Engineer: A serine at the start of a helix stands out in this site. What is it?

Analyst: It is the conserved attachment point for the phosphopantetheine arm in our target, the carrier domain of Bacillus subtilis surfactin synthase subunit 2.

Engineer: The target sequence is APETALEESLCRIWQKTLGIEAIGIDDNFFDLGGHSLKGMMLIANIQAELEKSVPLKALFEQPTVRQLAAYMEASA

The starting antibody Fv is VH: EVQLVQSGAEVKKPGESLKISCQAFGYTFTNYVIEWIRQMPGQGLEWIGLILFQHSLTNYNENFKGQATLSADKSSSTAYLQWSSLKASDTAMYFCARTDIGYNDDELFEYWGQGTMVTVSS VL: DVVMTQTPLSLPVTPGEPASISCTSGQSLTYKRNKGMLHWYLQKPGQSPKLLIYKISNRASGVPDRFSGSGSGTDFTLKISRVEAEDVGVYFCSQLLLLPQTFGQGTKLEIK

Where do they meet?

Analyst: The light chain grips that serine, S36, and the target's preceding stretch from F30 to H35. The heavy chain covers the target's helix from L37 to A44. Numbering is sequential along each chain, and residues without a chain label are the target's. Every structure and outcome here comes from a prediction model, not a measurement.

Engineer: Is heavy-chain L52V + light-chain L99W worth keeping?

Analyst: No, predicted binding falls sharply. The heavy-chain leucine originally rests on M40 and M41, the light-chain one on S36 and L56. The candidate has no reliable pose, so neither mutation can be singled out.

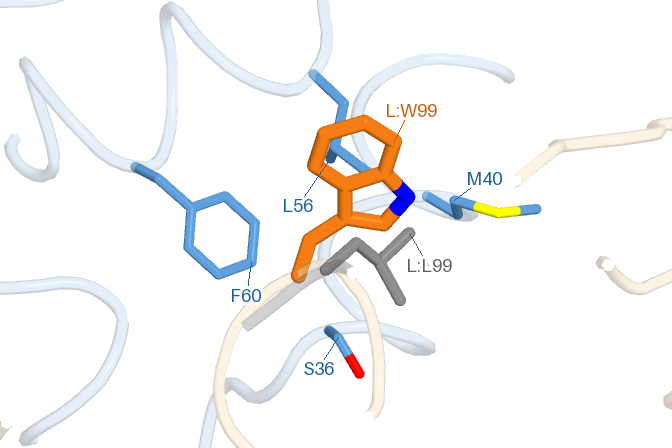
Light-chain L99W near target S36, M40, L56 and F60, with the old side chain gray, the new one orange and the target blue. Only one of the repeated predictions is pictured each time, with dashes for its possible hydrogen bonds; the text counts only contacts that most of the models share.

Engineer: Does heavy-chain I101V make a better or worse binder?

Analyst: Neither; predicted binding stays comparable. Valine keeps isoleucine's contacts with L37 and M41, so the missing carbon seems dispensable. The starting design stays.

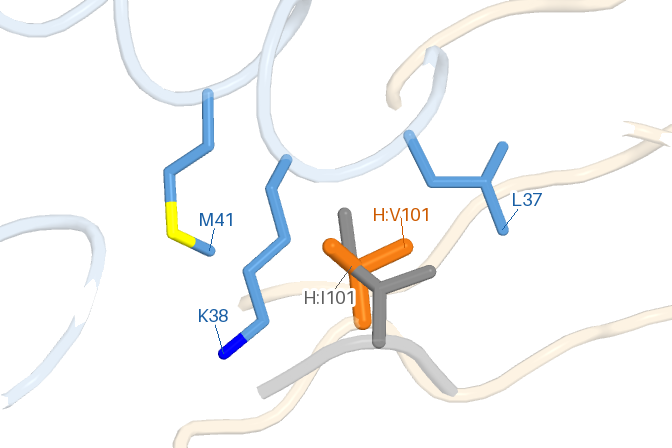
Heavy-chain I101V near target L37, K38 and M41.

Engineer: Does heavy-chain L52Y + light-chain L99F strengthen or weaken the complex?

Analyst: It weakens it in the model. Rings may crowd the places where the leucines meet M40, M41, S36 and L56, but without a trustworthy pose that is a guess.

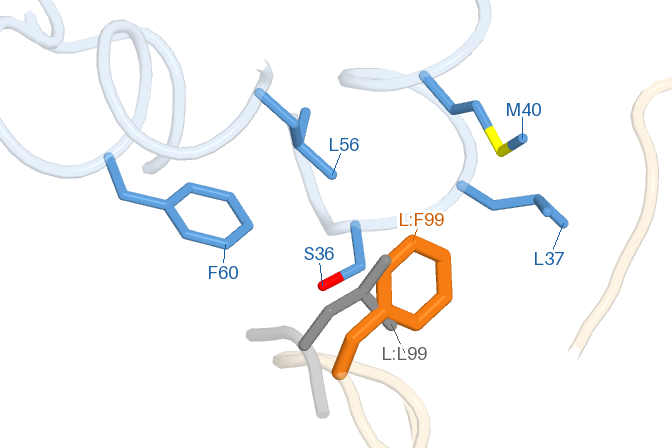
Light-chain L99F near target S36, L37, M40, L56 and F60.

Engineer: Would heavy-chain G102P be worth adopting?

Analyst: Yes, predicted binding improves, making this the best design so far. Glycine has no stable contact, proline only grazes K38, and heavy-chain D105 loses its salt bridge to that lysine. The contacts don't explain the gain; perhaps proline stiffens CDR-H3 in a useful shape.

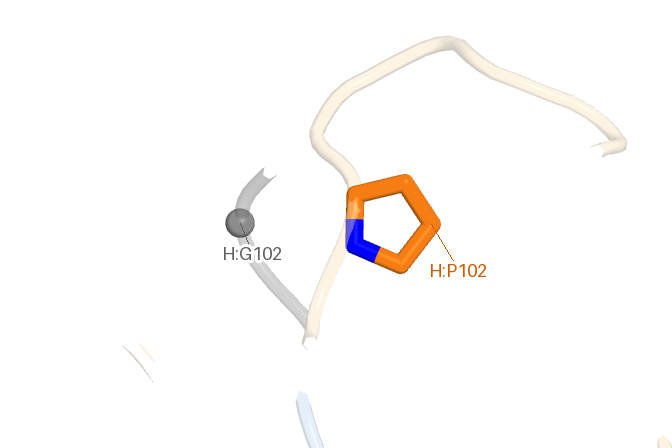
Heavy-chain G102P, with no target residue close enough to be drawn.

Engineer: Is the binder better or worse with heavy-chain I101W added?

Analyst: Worse, by prediction. Tryptophan touches L37, K38 and M41, as isoleucine now does, but heavy-chain T99 loses L37, suggesting that the bulk displaces a neighbor. The salt bridge from heavy-chain D105 returns without rescuing the candidate.

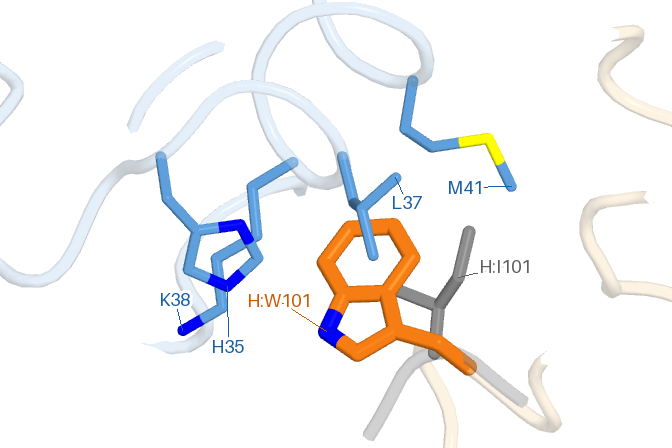
Heavy-chain I101W near target H35, L37, K38 and M41.

Engineer: What does heavy-chain L50F + Y103S do to the complex?

Analyst: It is expected to weaken it. Phenylalanine adds L37 to leucine's contact with M40, while serine loses the backbone hydrogen bond that tyrosine makes to K38. Light-chain L97 also leaves F30. Either mutation could be responsible.

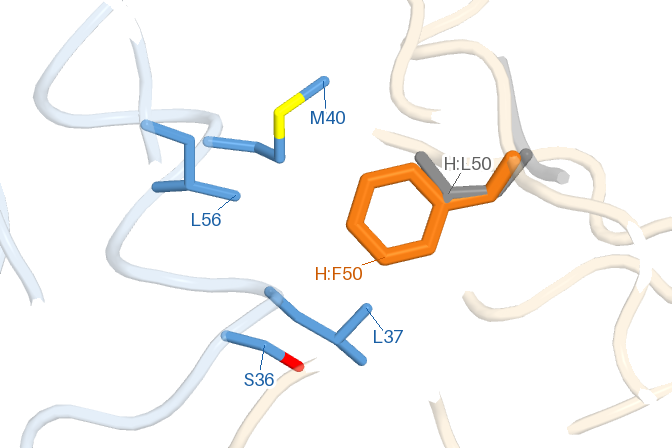
Heavy-chain L50F near target S36, L37, M40 and L56.

Engineer: Should we keep heavy-chain T58I + light-chain L99G?

Analyst: No, predicted binding drops steeply. Heavy-chain position 58 only brushes M40 either way. Glycine makes a backbone hydrogen bond to S36 but gives up leucine's packing against S36 and L56, and light-chain M37 loses L37. Lost packing is the likelier cause, though the mutations come together.

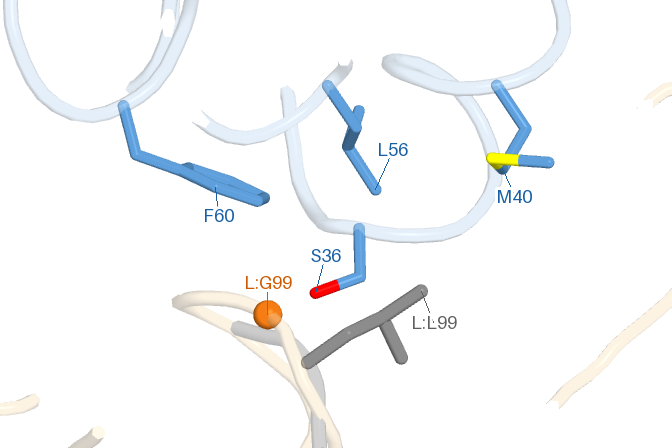
Light-chain L99G near target S36, M40, L56 and F60.

Engineer: Does heavy-chain T30P + light-chain Y31F give a better or worse binder?

Analyst: A better one in the prediction, and both mutations join the best design so far. Heavy-chain position 30 has no lasting contact before or after, and phenylalanine lies against F30 and D31 as tyrosine does. These contacts reveal neither the reason nor which mutation helps.

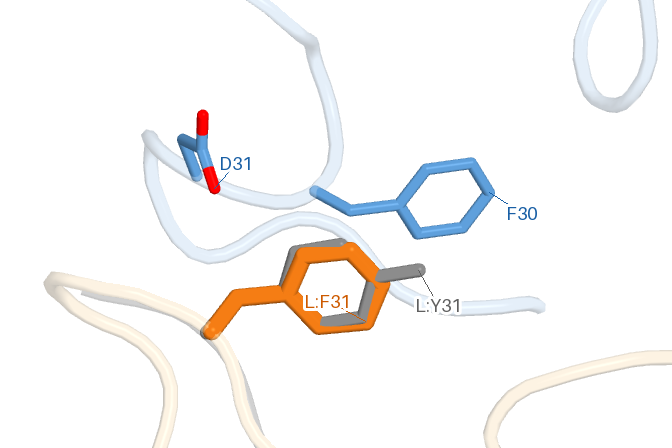
Light-chain Y31F near target F30 and D31.

Engineer: Does light-chain M37W + L96V strengthen or weaken the complex?

Analyst: It weakens the modelled complex greatly. Valine retains leucine's packing on L37 and backbone hydrogen bond to S36. Methionine spans H35 and the target's L37, whereas tryptophan reaches only H35. The rigid ring may fit poorly, but its effect isn't isolated.

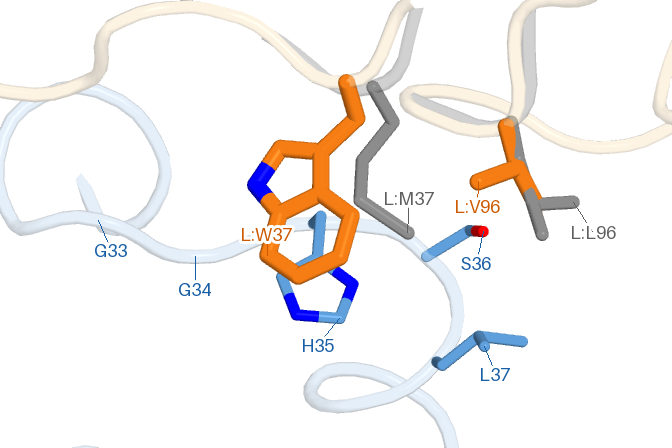
Light-chain L96V + M37W near target G33, G34, H35, S36 and L37.

Engineer: Would light-chain F31Y + L99F be worth keeping?

Analyst: No, predicted binding declines sharply. The restored tyrosine holds F30 but loses D31. The new phenylalanine adds M40 to leucine's S36 and L56 contacts, yet heavy-chain T99 and I101 lose L37, and light-chain L97 loses F30. Earlier designs accommodate the tyrosine, so I suspect the larger ring at light-chain 99 shifts the fit.

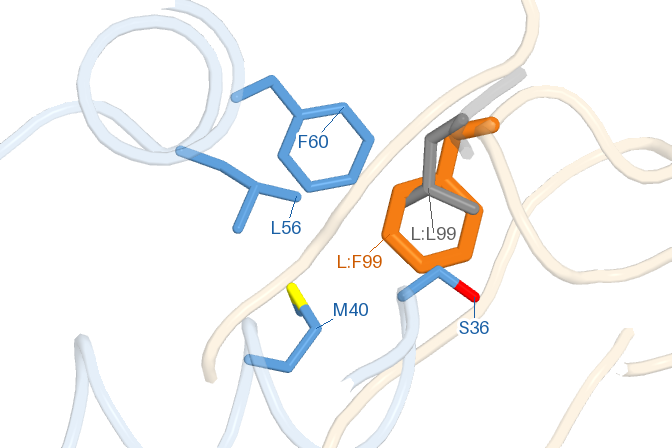
Light-chain L99F near target S36, M40, L56 and F60.

Engineer: Is light-chain L96D a better or worse binder?

Analyst: Neither; it is predicted to be comparable and isn't carried forward. Aspartate gives up the packing on L37 but keeps the backbone hydrogen bond to S36. The main chain seems to matter more here than the side chain.

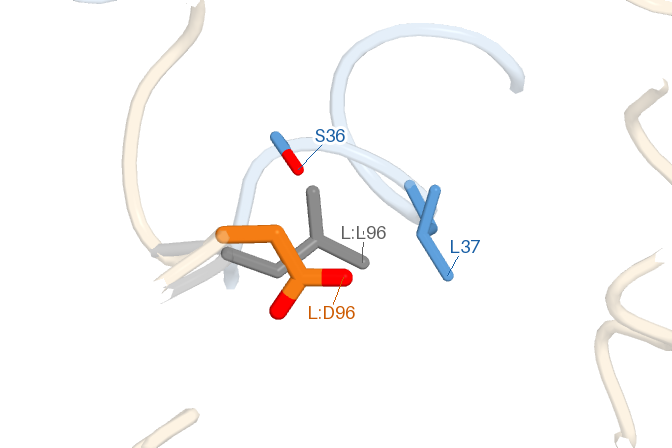
Light-chain L96D near target S36 and L37.

Engineer: Does heavy-chain L52I strengthen or weaken the complex?

Analyst: It weakens it greatly in the model. Leucine touches M40 and M41, isoleucine only M40. Across the interface, light-chain F31 loses D31, and light-chain L97 and L98 lose F30. The two side chains are the same size, so leucine's particular shape probably helps seat the whole antibody.

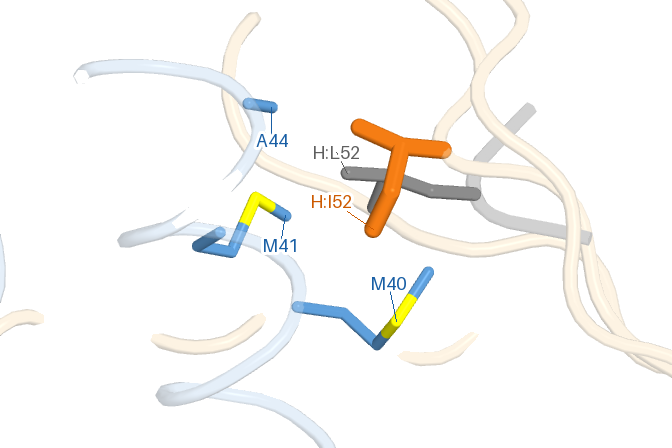
Heavy-chain L52I near target M40, M41 and A44.

Engineer: Is heavy-chain Y103V worth adopting?

Analyst: Yes, predicted binding improves, and it becomes the best design so far. Valine keeps tyrosine's backbone hydrogen bond to K38, while heavy-chain N59 loses M40, so the contacts leave the gain unexplained. Valine's branching may favor a backbone shape that the earlier serine, paired with another mutation, fails to hold.

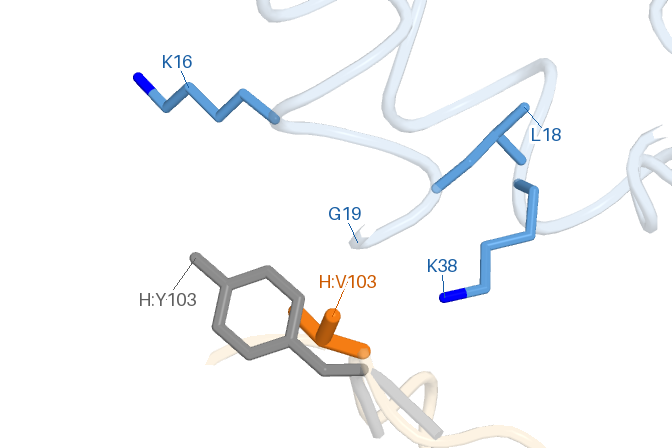
Heavy-chain Y103V near target K16, L18, G19 and K38.

Engineer: Does heavy-chain I101F make the binder better or worse?

Analyst: Far worse, by prediction. Phenylalanine adds H35 to isoleucine's contacts with L37, K38 and M41, but heavy-chain P102 and V103 lose their backbone hydrogen bonds to K38, and heavy-chain L57 leaves I43. As with tryptophan, a ring here seems to disturb its neighbors.

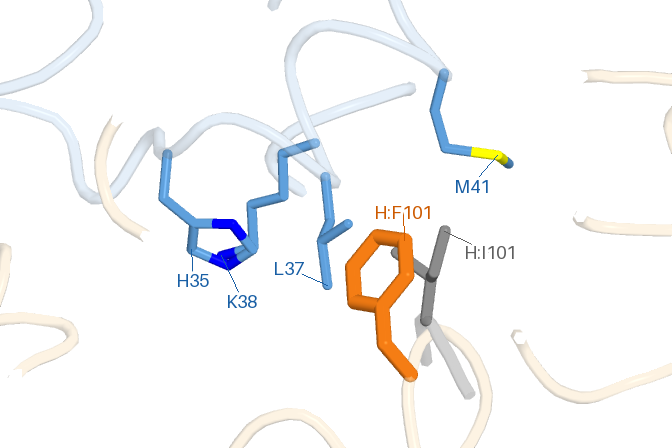
Heavy-chain I101F near target H35, L37, K38 and M41.

Engineer: Does light-chain L99N strengthen or weaken the complex?

Analyst: It is predicted to weaken it severely. Asparagine hydrogen-bonds to S36 and touches F60, but loses leucine's packing on S36 and L56. This mutation comes alone, and it suggests that a polar group cannot replace that hydrophobic fit.

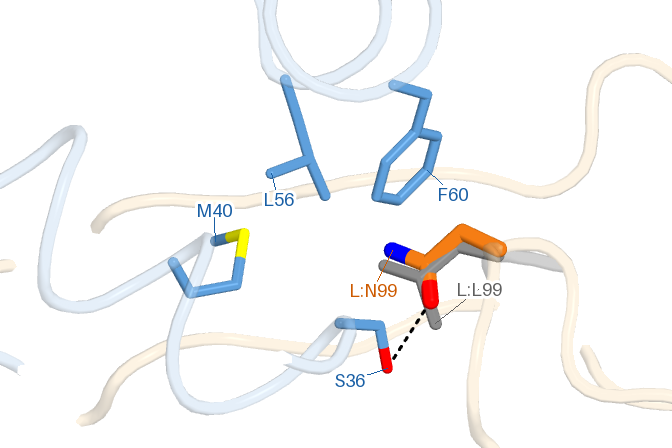
Light-chain L99N near target S36, M40, L56 and F60.

Engineer: Which design is best overall?

Analyst: The one with heavy-chain T30P + G102P + Y103V and light-chain Y31F. It is predicted to bind far better than the start, with a confidently modelled interface. Its sequence is VH: EVQLVQSGAEVKKPGESLKISCQAFGYTFPNYVIEWIRQMPGQGLEWIGLILFQHSLTNYNENFKGQATLSADKSSSTAYLQWSSLKASDTAMYFCARTDIPVNDDELFEYWGQGTMVTVSS VL: DVVMTQTPLSLPVTPGEPASISCTSGQSLTFKRNKGMLHWYLQKPGQSPKLLIYKISNRASGVPDRFSGSGSGTDFTLKISRVEAEDVGVYFCSQLLLLPQTFGQGTKLEIK

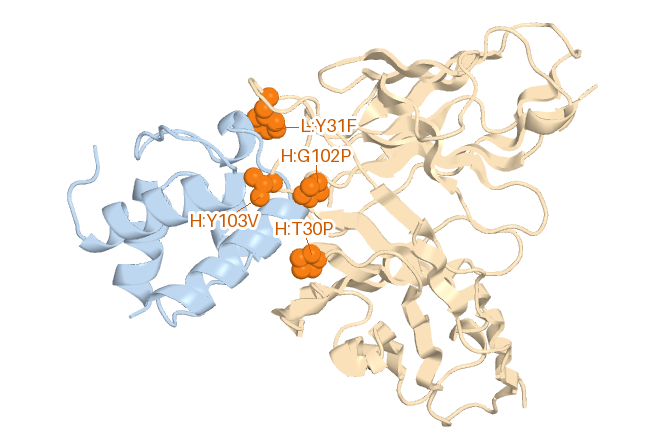
The whole final complex, with the target pale blue, the binder pale orange and the side chains that differ from the start as orange spheres.

Engineer: What does this target want from a binder?

Analyst: The predictions favor closely fitted aliphatic side chains along its helix: leucine at heavy-chain 52 against M40 and M41, isoleucine or valine at heavy-chain 101 against L37 and M41, and leucine at light-chain 99 against S36 and L56. Light-chain F31, L97 and L98 cover F30, and light-chain M37 spans H35 and L37.

The favored polar contacts come largely from the backbone: light-chain 96 and 97 to S36, and heavy-chain P102 and V103 to K38. The salt bridge to K38 appears dispensable.

The predictions argue against aromatic rings at heavy-chain 101, even an isomer swap at heavy-chain 52, and asparagine at light-chain 99, where glycine and rings also fare badly in combinations. An added contact seems to offer little when it unseats the existing ones.